# Side-chain replacements in a minibinder against a DUF86 domain-containing protein

The target is a DUF86 domain-containing protein from Cytophagales.

Target sequence: MDNQEIINQHLVRIVDLLGEVLAQVKGMDYQTFESNEQVKDTVYENLQEIGQAADELTRHNTFPEDLEVIANLKNFNGATYNQVTETNHQMVFGVIQNDFEEIIDIITEHELYQNRLS

Starting binder, 74 residues: SEEEELSEEEIEEKKEELKAFAEQLLEEYKSGKIDEEVFNDLKNLARFHMRMTGSEELEEYFDEVWEEIERRLQ

Every structure and every effect on binding described here comes from computation, not from experiment.

## Helix 1 and the body of helix 2

The first variant carries methionine in place of Gln24, a residue in the binder's helix 1 that lies against target Thr87 and hydrogen-bonds to it. Predicted binding stays level, so the starting binder remains the parent sequence, on which further replacements are made. Met24 only grazes target Thr87 and Gln90, which suggests that the original hydrogen bond contributes little.

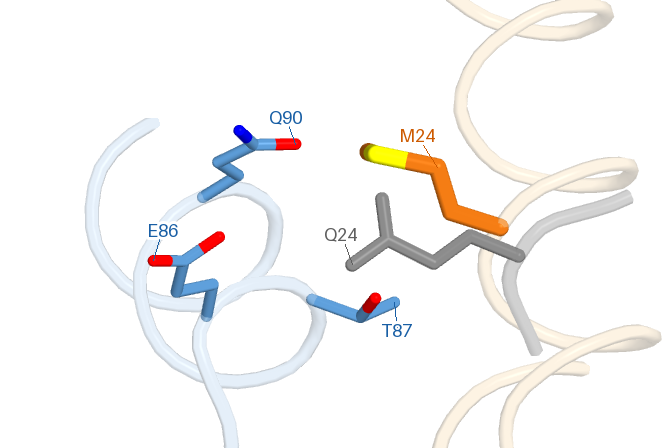
Methionine in place of Gln24, near target Glu86, Thr87 and Gln90, with the old side chain gray, the new one orange and the target's residues blue. Dashes in these pictures mark polar contacts in a single prediction; some don't hold up in repeat predictions, and the text doesn't count them.

The next variant has asparagine in place of both Val38 and His49, in helix 2. Val38 rests on target Tyr81, while His49 contacts target Met91, Val95 and Asn98 and hydrogen-bonds to Asp99. Binding is predicted to fall, and the parent sequence is kept. Asn38 forms a hydrogen bond to target Asn88, but Asn49 merely brushes its neighbours, and binder Gln24 stops packing against Thr87. Asparagine may be too short to substitute for the histidine, although the two replacements cannot be separated.

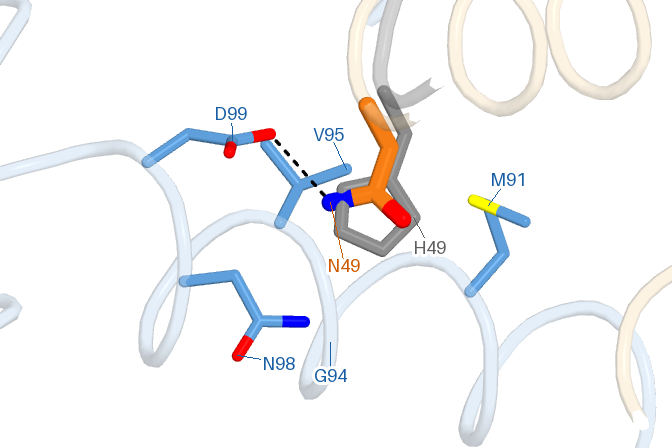
Asparagine in place of His49, with target Met91, Gly94, Val95, Asn98 and Asp99.

Leucine in place of Phe21 removes a helix 1 ring that lies against target Thr87 and Met91. The modelled result is a setback, and Phe21 stays. Leu21 keeps only Met91, and two other contacts disappear: binder Val38 with target Tyr81, and binder Ala46 with target Met91. The cost may partly reflect this wider loosening of the interface.

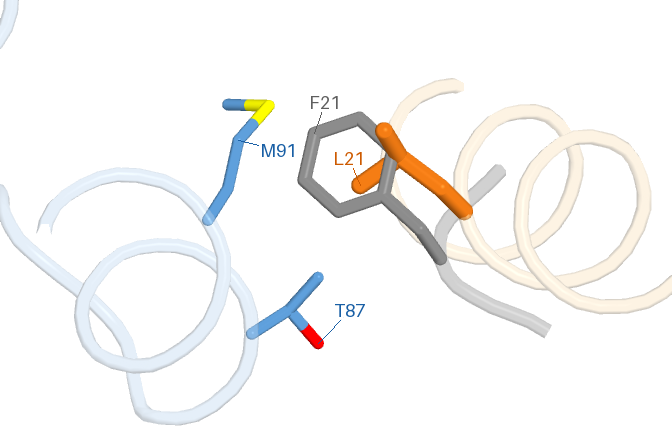
Leucine in place of Phe21, beside target Thr87 and Met91.

Tyrosine in place of Val38 is combined with tryptophan in place of Ala46, whose methyl group touches target Met91. Predicted binding is far weaker than that of the parent sequence, and neither is retained. Tyr38 meets target Gly78 and Asn82 instead of Tyr81, Trp46 gains no partner beyond Met91, and binder Gln24 again loses its packing on Thr87. Crowding by one or both rings is a plausible cause.

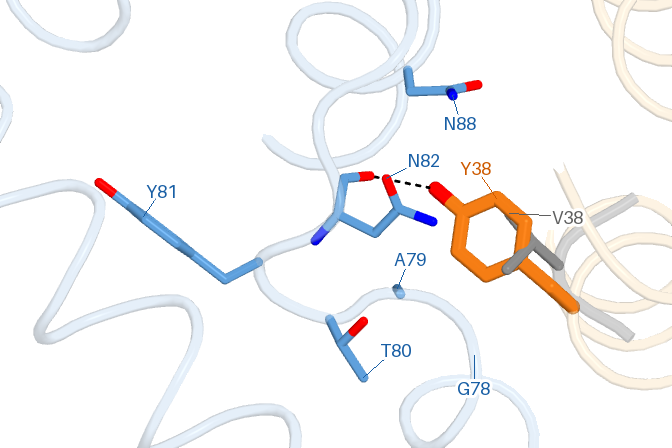
Tyrosine in place of Val38, with target Gly78, Ala79, Thr80, Tyr81, Asn82 and Asn88.

## The start of helix 2 and the surrounding positions

Tyrosine in place of Glu37 alters a helix 2 position that makes only glancing contact with target Gly78. The binder is predicted to grip the target better, and this variant becomes the parent sequence. Tyr37 lies against target Asn77, Gly78 and Tyr81. Glycine has no side chain and leaves the backbone accessible, so a flat ring can probably cover surface here that the flexible, charged glutamate leaves unused.

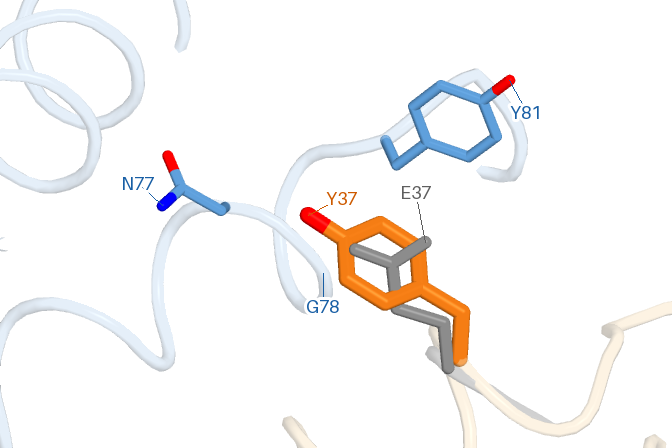
Tyrosine in place of Glu37, with target Asn77, Gly78 and Tyr81.

Isoleucine in place of Phe21 again replaces the ring that touches target Thr87 and Met91. Computed binding holds steady, and the parent sequence stands. Like leucine, isoleucine keeps only Met91, and binder Ala46 loses its contact with that residue. The ring is therefore apparently dispensable. The contacts at position 21 do not explain why isoleucine fares better than leucine, and the two are tested in different parent sequences.

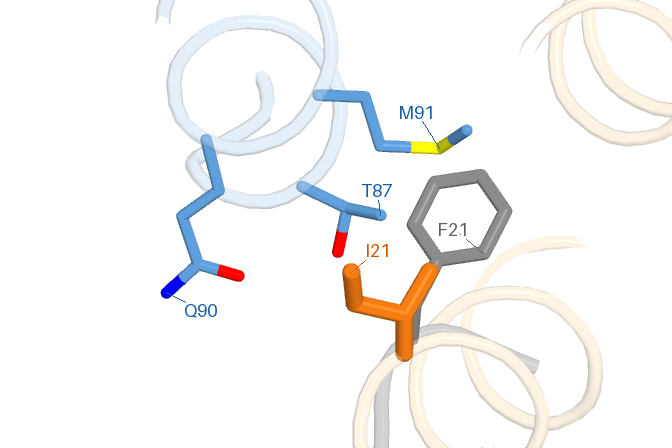
Isoleucine in place of Phe21, with target Thr87, Gln90 and Met91.

Glutamate in place of Leu45 changes the middle of helix 2, where the leucine contacts target Asn75, Phe76, Met91 and Val95. Predicted binding drops steeply, and the variant is discarded. The complex cannot be modelled reliably, so no new contacts can be assigned. The likely difficulty is that a carboxylate would have to shed its water to enter a largely nonpolar site.

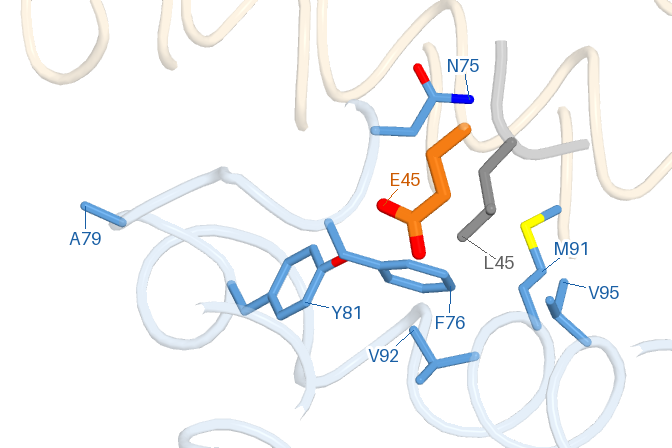
Glutamate in place of Leu45, with target Asn75, Phe76, Ala79, Tyr81, Met91, Val92 and Val95.

Leucine in place of Gln24 follows, in a parent sequence whose glutamine scarcely reaches target Thr87. The prediction is flat, and Gln24 is kept. Leu24 does settle against Thr87, but without evident benefit. Together with the methionine variant, this suggests a tolerant position at the margin of the interface.

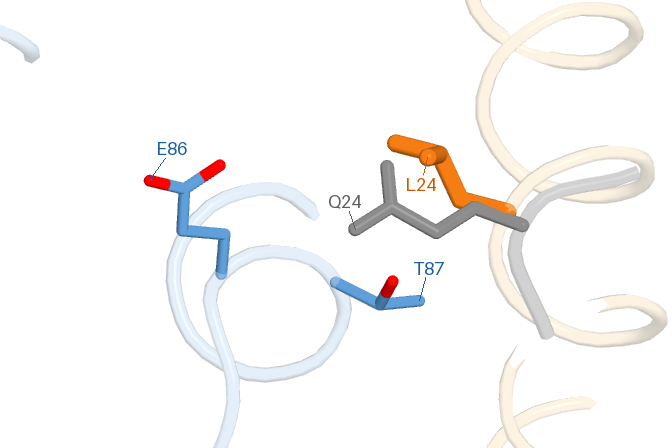
Leucine in place of Gln24, near target Glu86 and Thr87.

Phenylalanine in place of Val38 exchanges the small side chain on target Tyr81 for a ring. The computed outcome is a loss of binding, so valine remains. Phe38 touches target Gly78, Asn82 and Asn88 but, like tyrosine before it, gives up Tyr81. More partners need not mean a better fit, and this site seems ill suited to an aromatic side chain.

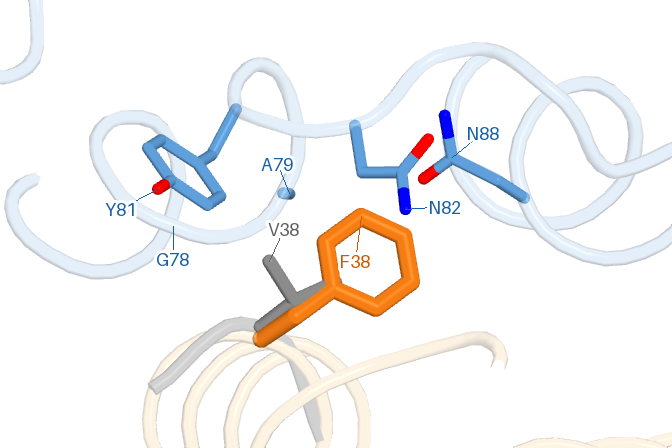
Phenylalanine in place of Val38, with target Gly78, Ala79, Tyr81, Asn82 and Asn88.

Tyrosine in place of Phe39 is paired with serine in place of Asp41, both in helix 2. Phe39 has no lasting contact with the target, whereas Asp41 lies against target Asn75 and Gly78 and hydrogen-bonds to the Gly78 backbone. Predicted binding improves, and both replacements enter the parent sequence.

Tyr39 also stays clear of the target, and Ser41 keeps the packing without the hydrogen bond. Binder Asn44 now contacts and hydrogen-bonds to target Asn75, while Leu45 loses target Val95. A smaller, uncharged residue at 41 may let the helix settle differently, but an indirect contribution from Tyr39 cannot be excluded.

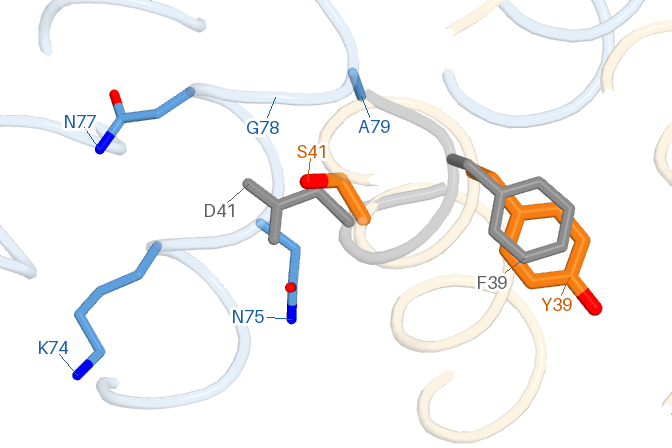
Serine in place of Asp41 and tyrosine in place of Phe39, with target Lys74, Asn75, Asn77, Gly78 and Ala79.

Threonine in place of Val38 modifies a residue that now touches target Tyr81 and Gln83. The modelled grip on the target is about the same, and valine is retained. Thr38 trades that packing for a hydrogen bond to the backbone of target Gly78. Threonine closely resembles valine in shape, so compactness may matter more here than strictly nonpolar character.

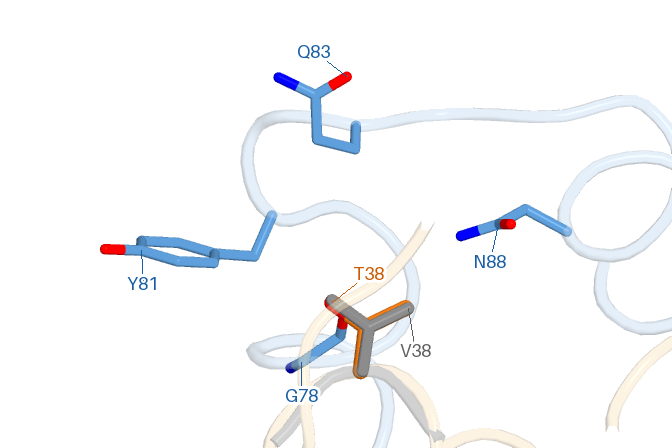
Threonine in place of Val38, with target Gly78, Tyr81, Gln83 and Asn88.

## The later turns of helix 2

Glutamate in place of Tyr37 accompanies threonine in place of Phe48. Tyr37 covers target Asn77, Gly78 and Tyr81 and by now also hydrogen-bonds to the Gly78 backbone; Phe48 lies against target Val69, Asn72 and Ile103. Predicted binding deteriorates, and both rings are kept. Glu37 makes no persistent contact, binder Val38 loses Tyr81, and Thr48 retains only Asn72, with which it forms a hydrogen bond. Undoing the earlier gain at 37 probably contributes, so the cost of leaving Val69 and Ile103 uncovered is uncertain.

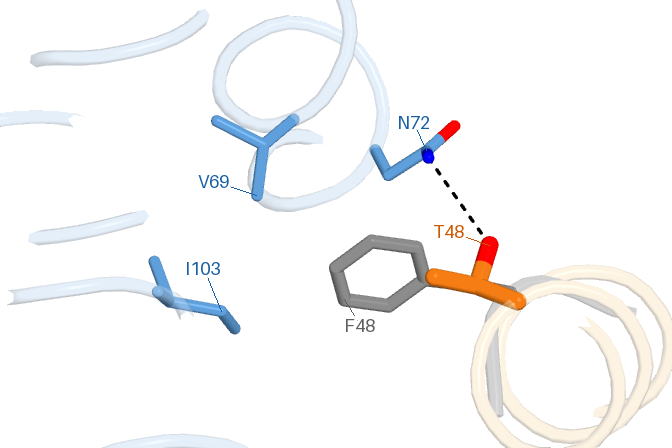
Threonine in place of Phe48, with target Val69, Asn72 and Ile103.

Another variant has methionine in place of Lys33, a loop residue that grazes target Gln83, and glutamine in place of Leu45, which contacts target Asn75, Phe76 and Met91. Computed binding falls sharply, and the pair is set aside. No dependable model of the complex emerges. The resemblance to the glutamate variant suggests that position 45 rejects even an uncharged polar group, though Met33 may share responsibility.

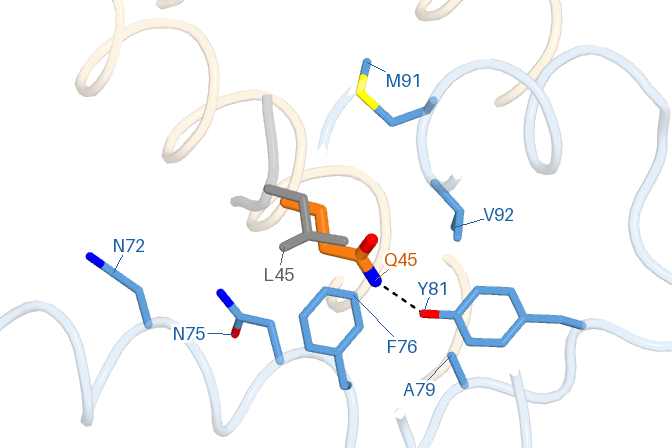
Glutamine in place of Leu45, with target Asn72, Asn75, Phe76, Ala79, Tyr81, Met91 and Val92.

Tyrosine in place of Ala46, next to target Met91, comes with phenylalanine in place of Met52, which rests on target Asp99 and Glu102. The prediction is for much weaker binding, and the parent sequence is unchanged. Tyr46 still touches only Met91, and Phe52 adds target Ile103. However, binder Leu25 loses target Thr87, and Asn44 loses its hydrogen bond to target Asn75. Both variants with a ring at 46 fare badly, which hints at limited room, but neither isolates that position.

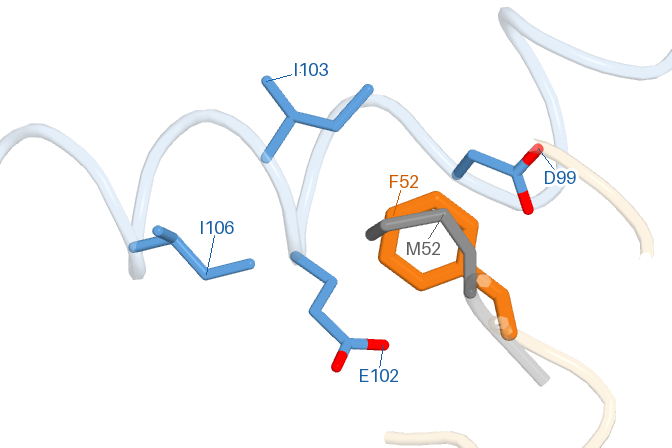
Phenylalanine in place of Met52, with target Asp99, Glu102, Ile103 and Ile106.

Tyrosine in place of Phe48 is tried with lysine in place of His49. Phe48 contacts target Val69, Asn72 and Ile103, while His49 touches target Asn98 and Asp99 and hydrogen-bonds to the latter. The modelled outcome is a large setback, and neither is adopted. Tyr48 keeps the same partners, but Lys49 lies against target Met91 and forms no salt bridge with Asp99. The lost histidine contacts may be responsible, as may a hydroxyl placed beside nonpolar residues.

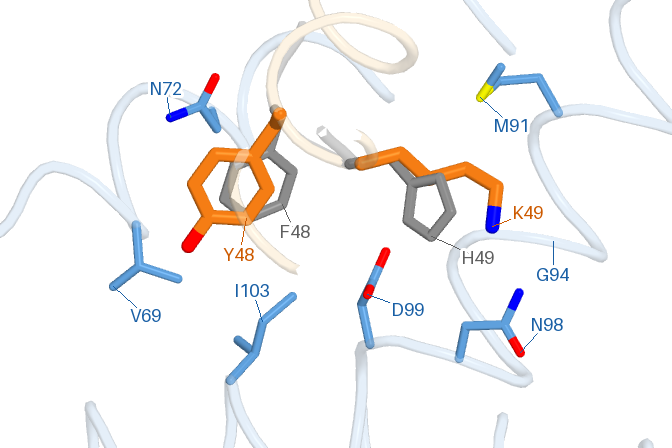
Lysine in place of His49 and tyrosine in place of Phe48, with target Val69, Asn72, Met91, Gly94, Asn98, Asp99 and Ile103.

Valine in place of Leu45 shortens the side chain facing target Asn75, Phe76 and Met91. Predicted binding weakens, and leucine stays. Val45 makes only light contacts and no longer reaches Phe76. Binder His49 gains target Met91 and Val95, but Leu42 loses Met91, Leu25 loses target Thr87, and Glu28 loses its hydrogen bond to Thr87. The loss is milder than in the polar variants, suggesting that valine has suitable chemistry but too little reach.

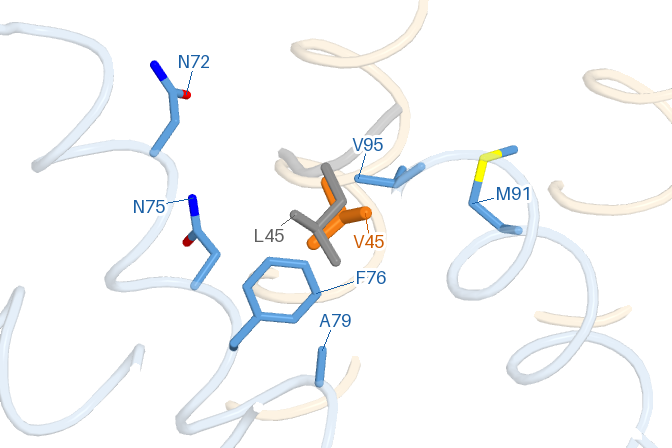
Valine in place of Leu45, with target Asn72, Asn75, Phe76, Ala79, Met91 and Val95.

## The binder's loops

Methionine in place of Gln24 returns alongside histidine in place of Ile34. In this parent sequence, Gln24 contacts and hydrogen-bonds to target Thr87, while Ile34, in the loop between the helices, only skims target Gln83 and Thr85. The binder is expected to hold the target more tightly, and both replacements are carried forward.

Met24 rests on target Glu86. His34 lies against Gln83 and Thr85 and forms hydrogen bonds with the Gln83 backbone, Thr85 and target Asn88. A ring able to donate and accept hydrogen bonds plausibly suits this polar surface. Since Met24 alone is neutral in the starting binder, histidine is the likelier source of the gain, though it is not tested separately.

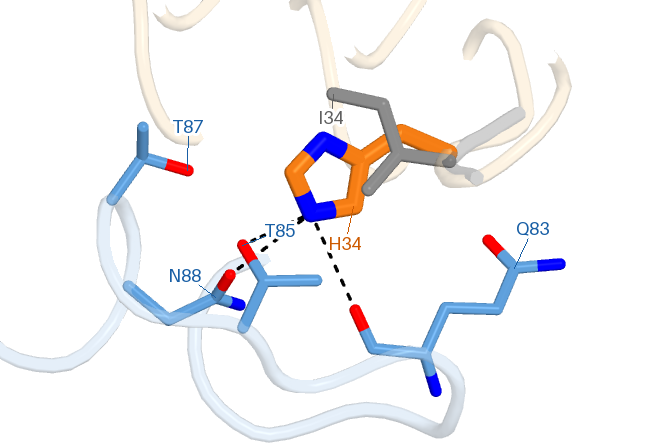
Histidine in place of Ile34, with target Gln83, Thr85, Thr87 and Asn88.

Arginine in place of Glu2 reverses a charge in the binder's N-terminal loop, where the glutamate has no stable contact with the target. Computed binding declines, and Glu2 is retained. Arg2 forms a salt bridge with target Glu102, but binder His34 and Asp35 stop packing against target Gln83, and the Asp35 backbone loses its hydrogen bond to that residue. A probably exposed salt bridge seems too small a return for these losses.

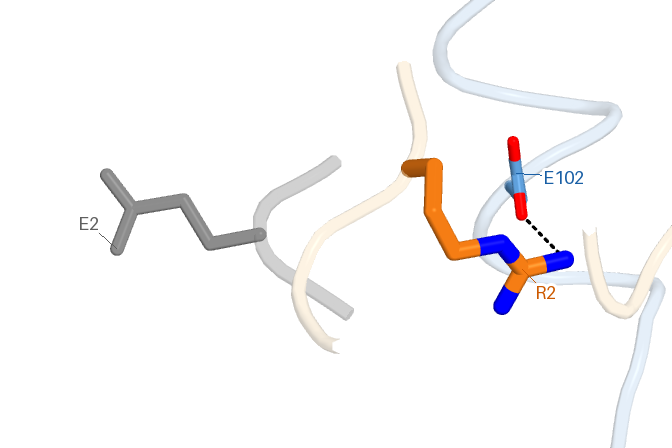
Arginine in place of Glu2, near target Glu102, with the old binder superimposed on the new pose.

## What the target asks of a binder

The best design carries Met24, His34, Tyr37, Tyr39 and Ser41. It is predicted to bind far better than the starting binder, and its interface is modelled with confidence.

Final binder sequence: SEEEELSEEEIEEKKEELKAFAEMLLEEYKSGKHDEYVYNSLKNLARFHMRMTGSEELEEYFDEVWEEIERRLQ

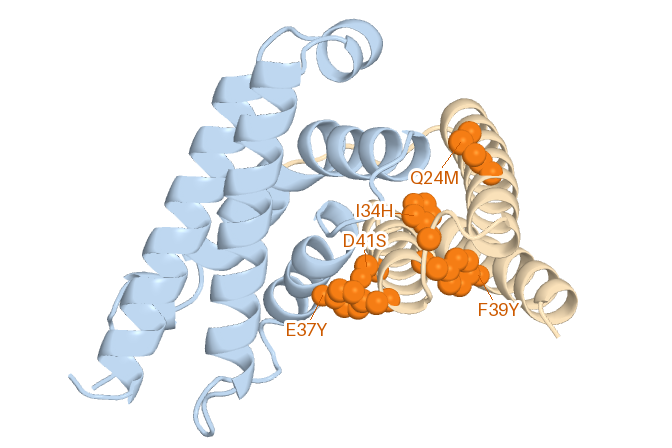
The whole final complex, with the target pale blue, the binder pale orange and the side chains that differ from the start as orange spheres.

The predictions favor a nonpolar anchor in the middle of helix 2. Leu45 has both the chemistry and the length to meet target Phe76 and Met91, with binder Leu42 and Phe21 also contacting Met91. Further along, they favor keeping Phe48 against target Val69 and Ile103, His49 at target Asp99, and Met52 beside target Glu102, although these three are changed only in combination with other replacements.

Around target residues 75 to 88, the predictions favor a tyrosine at binder position 37 over Gly78 and Tyr81, and a compact valine or threonine at 38. Paired replacements also support serine at 41, accompanied by Tyr39, and a hydrogen-bonding histidine at 34 facing target Gln83, Thr85 and Asn88. Position 24 accepts glutamine, methionine or leucine, while position 21 tolerates isoleucine but fares worse with leucine.

The predictions disfavor polar or shorter side chains at 45, and aromatic rings at 38 and probably at 46. They also caution against adding a peripheral salt bridge when contacts elsewhere are lost in exchange.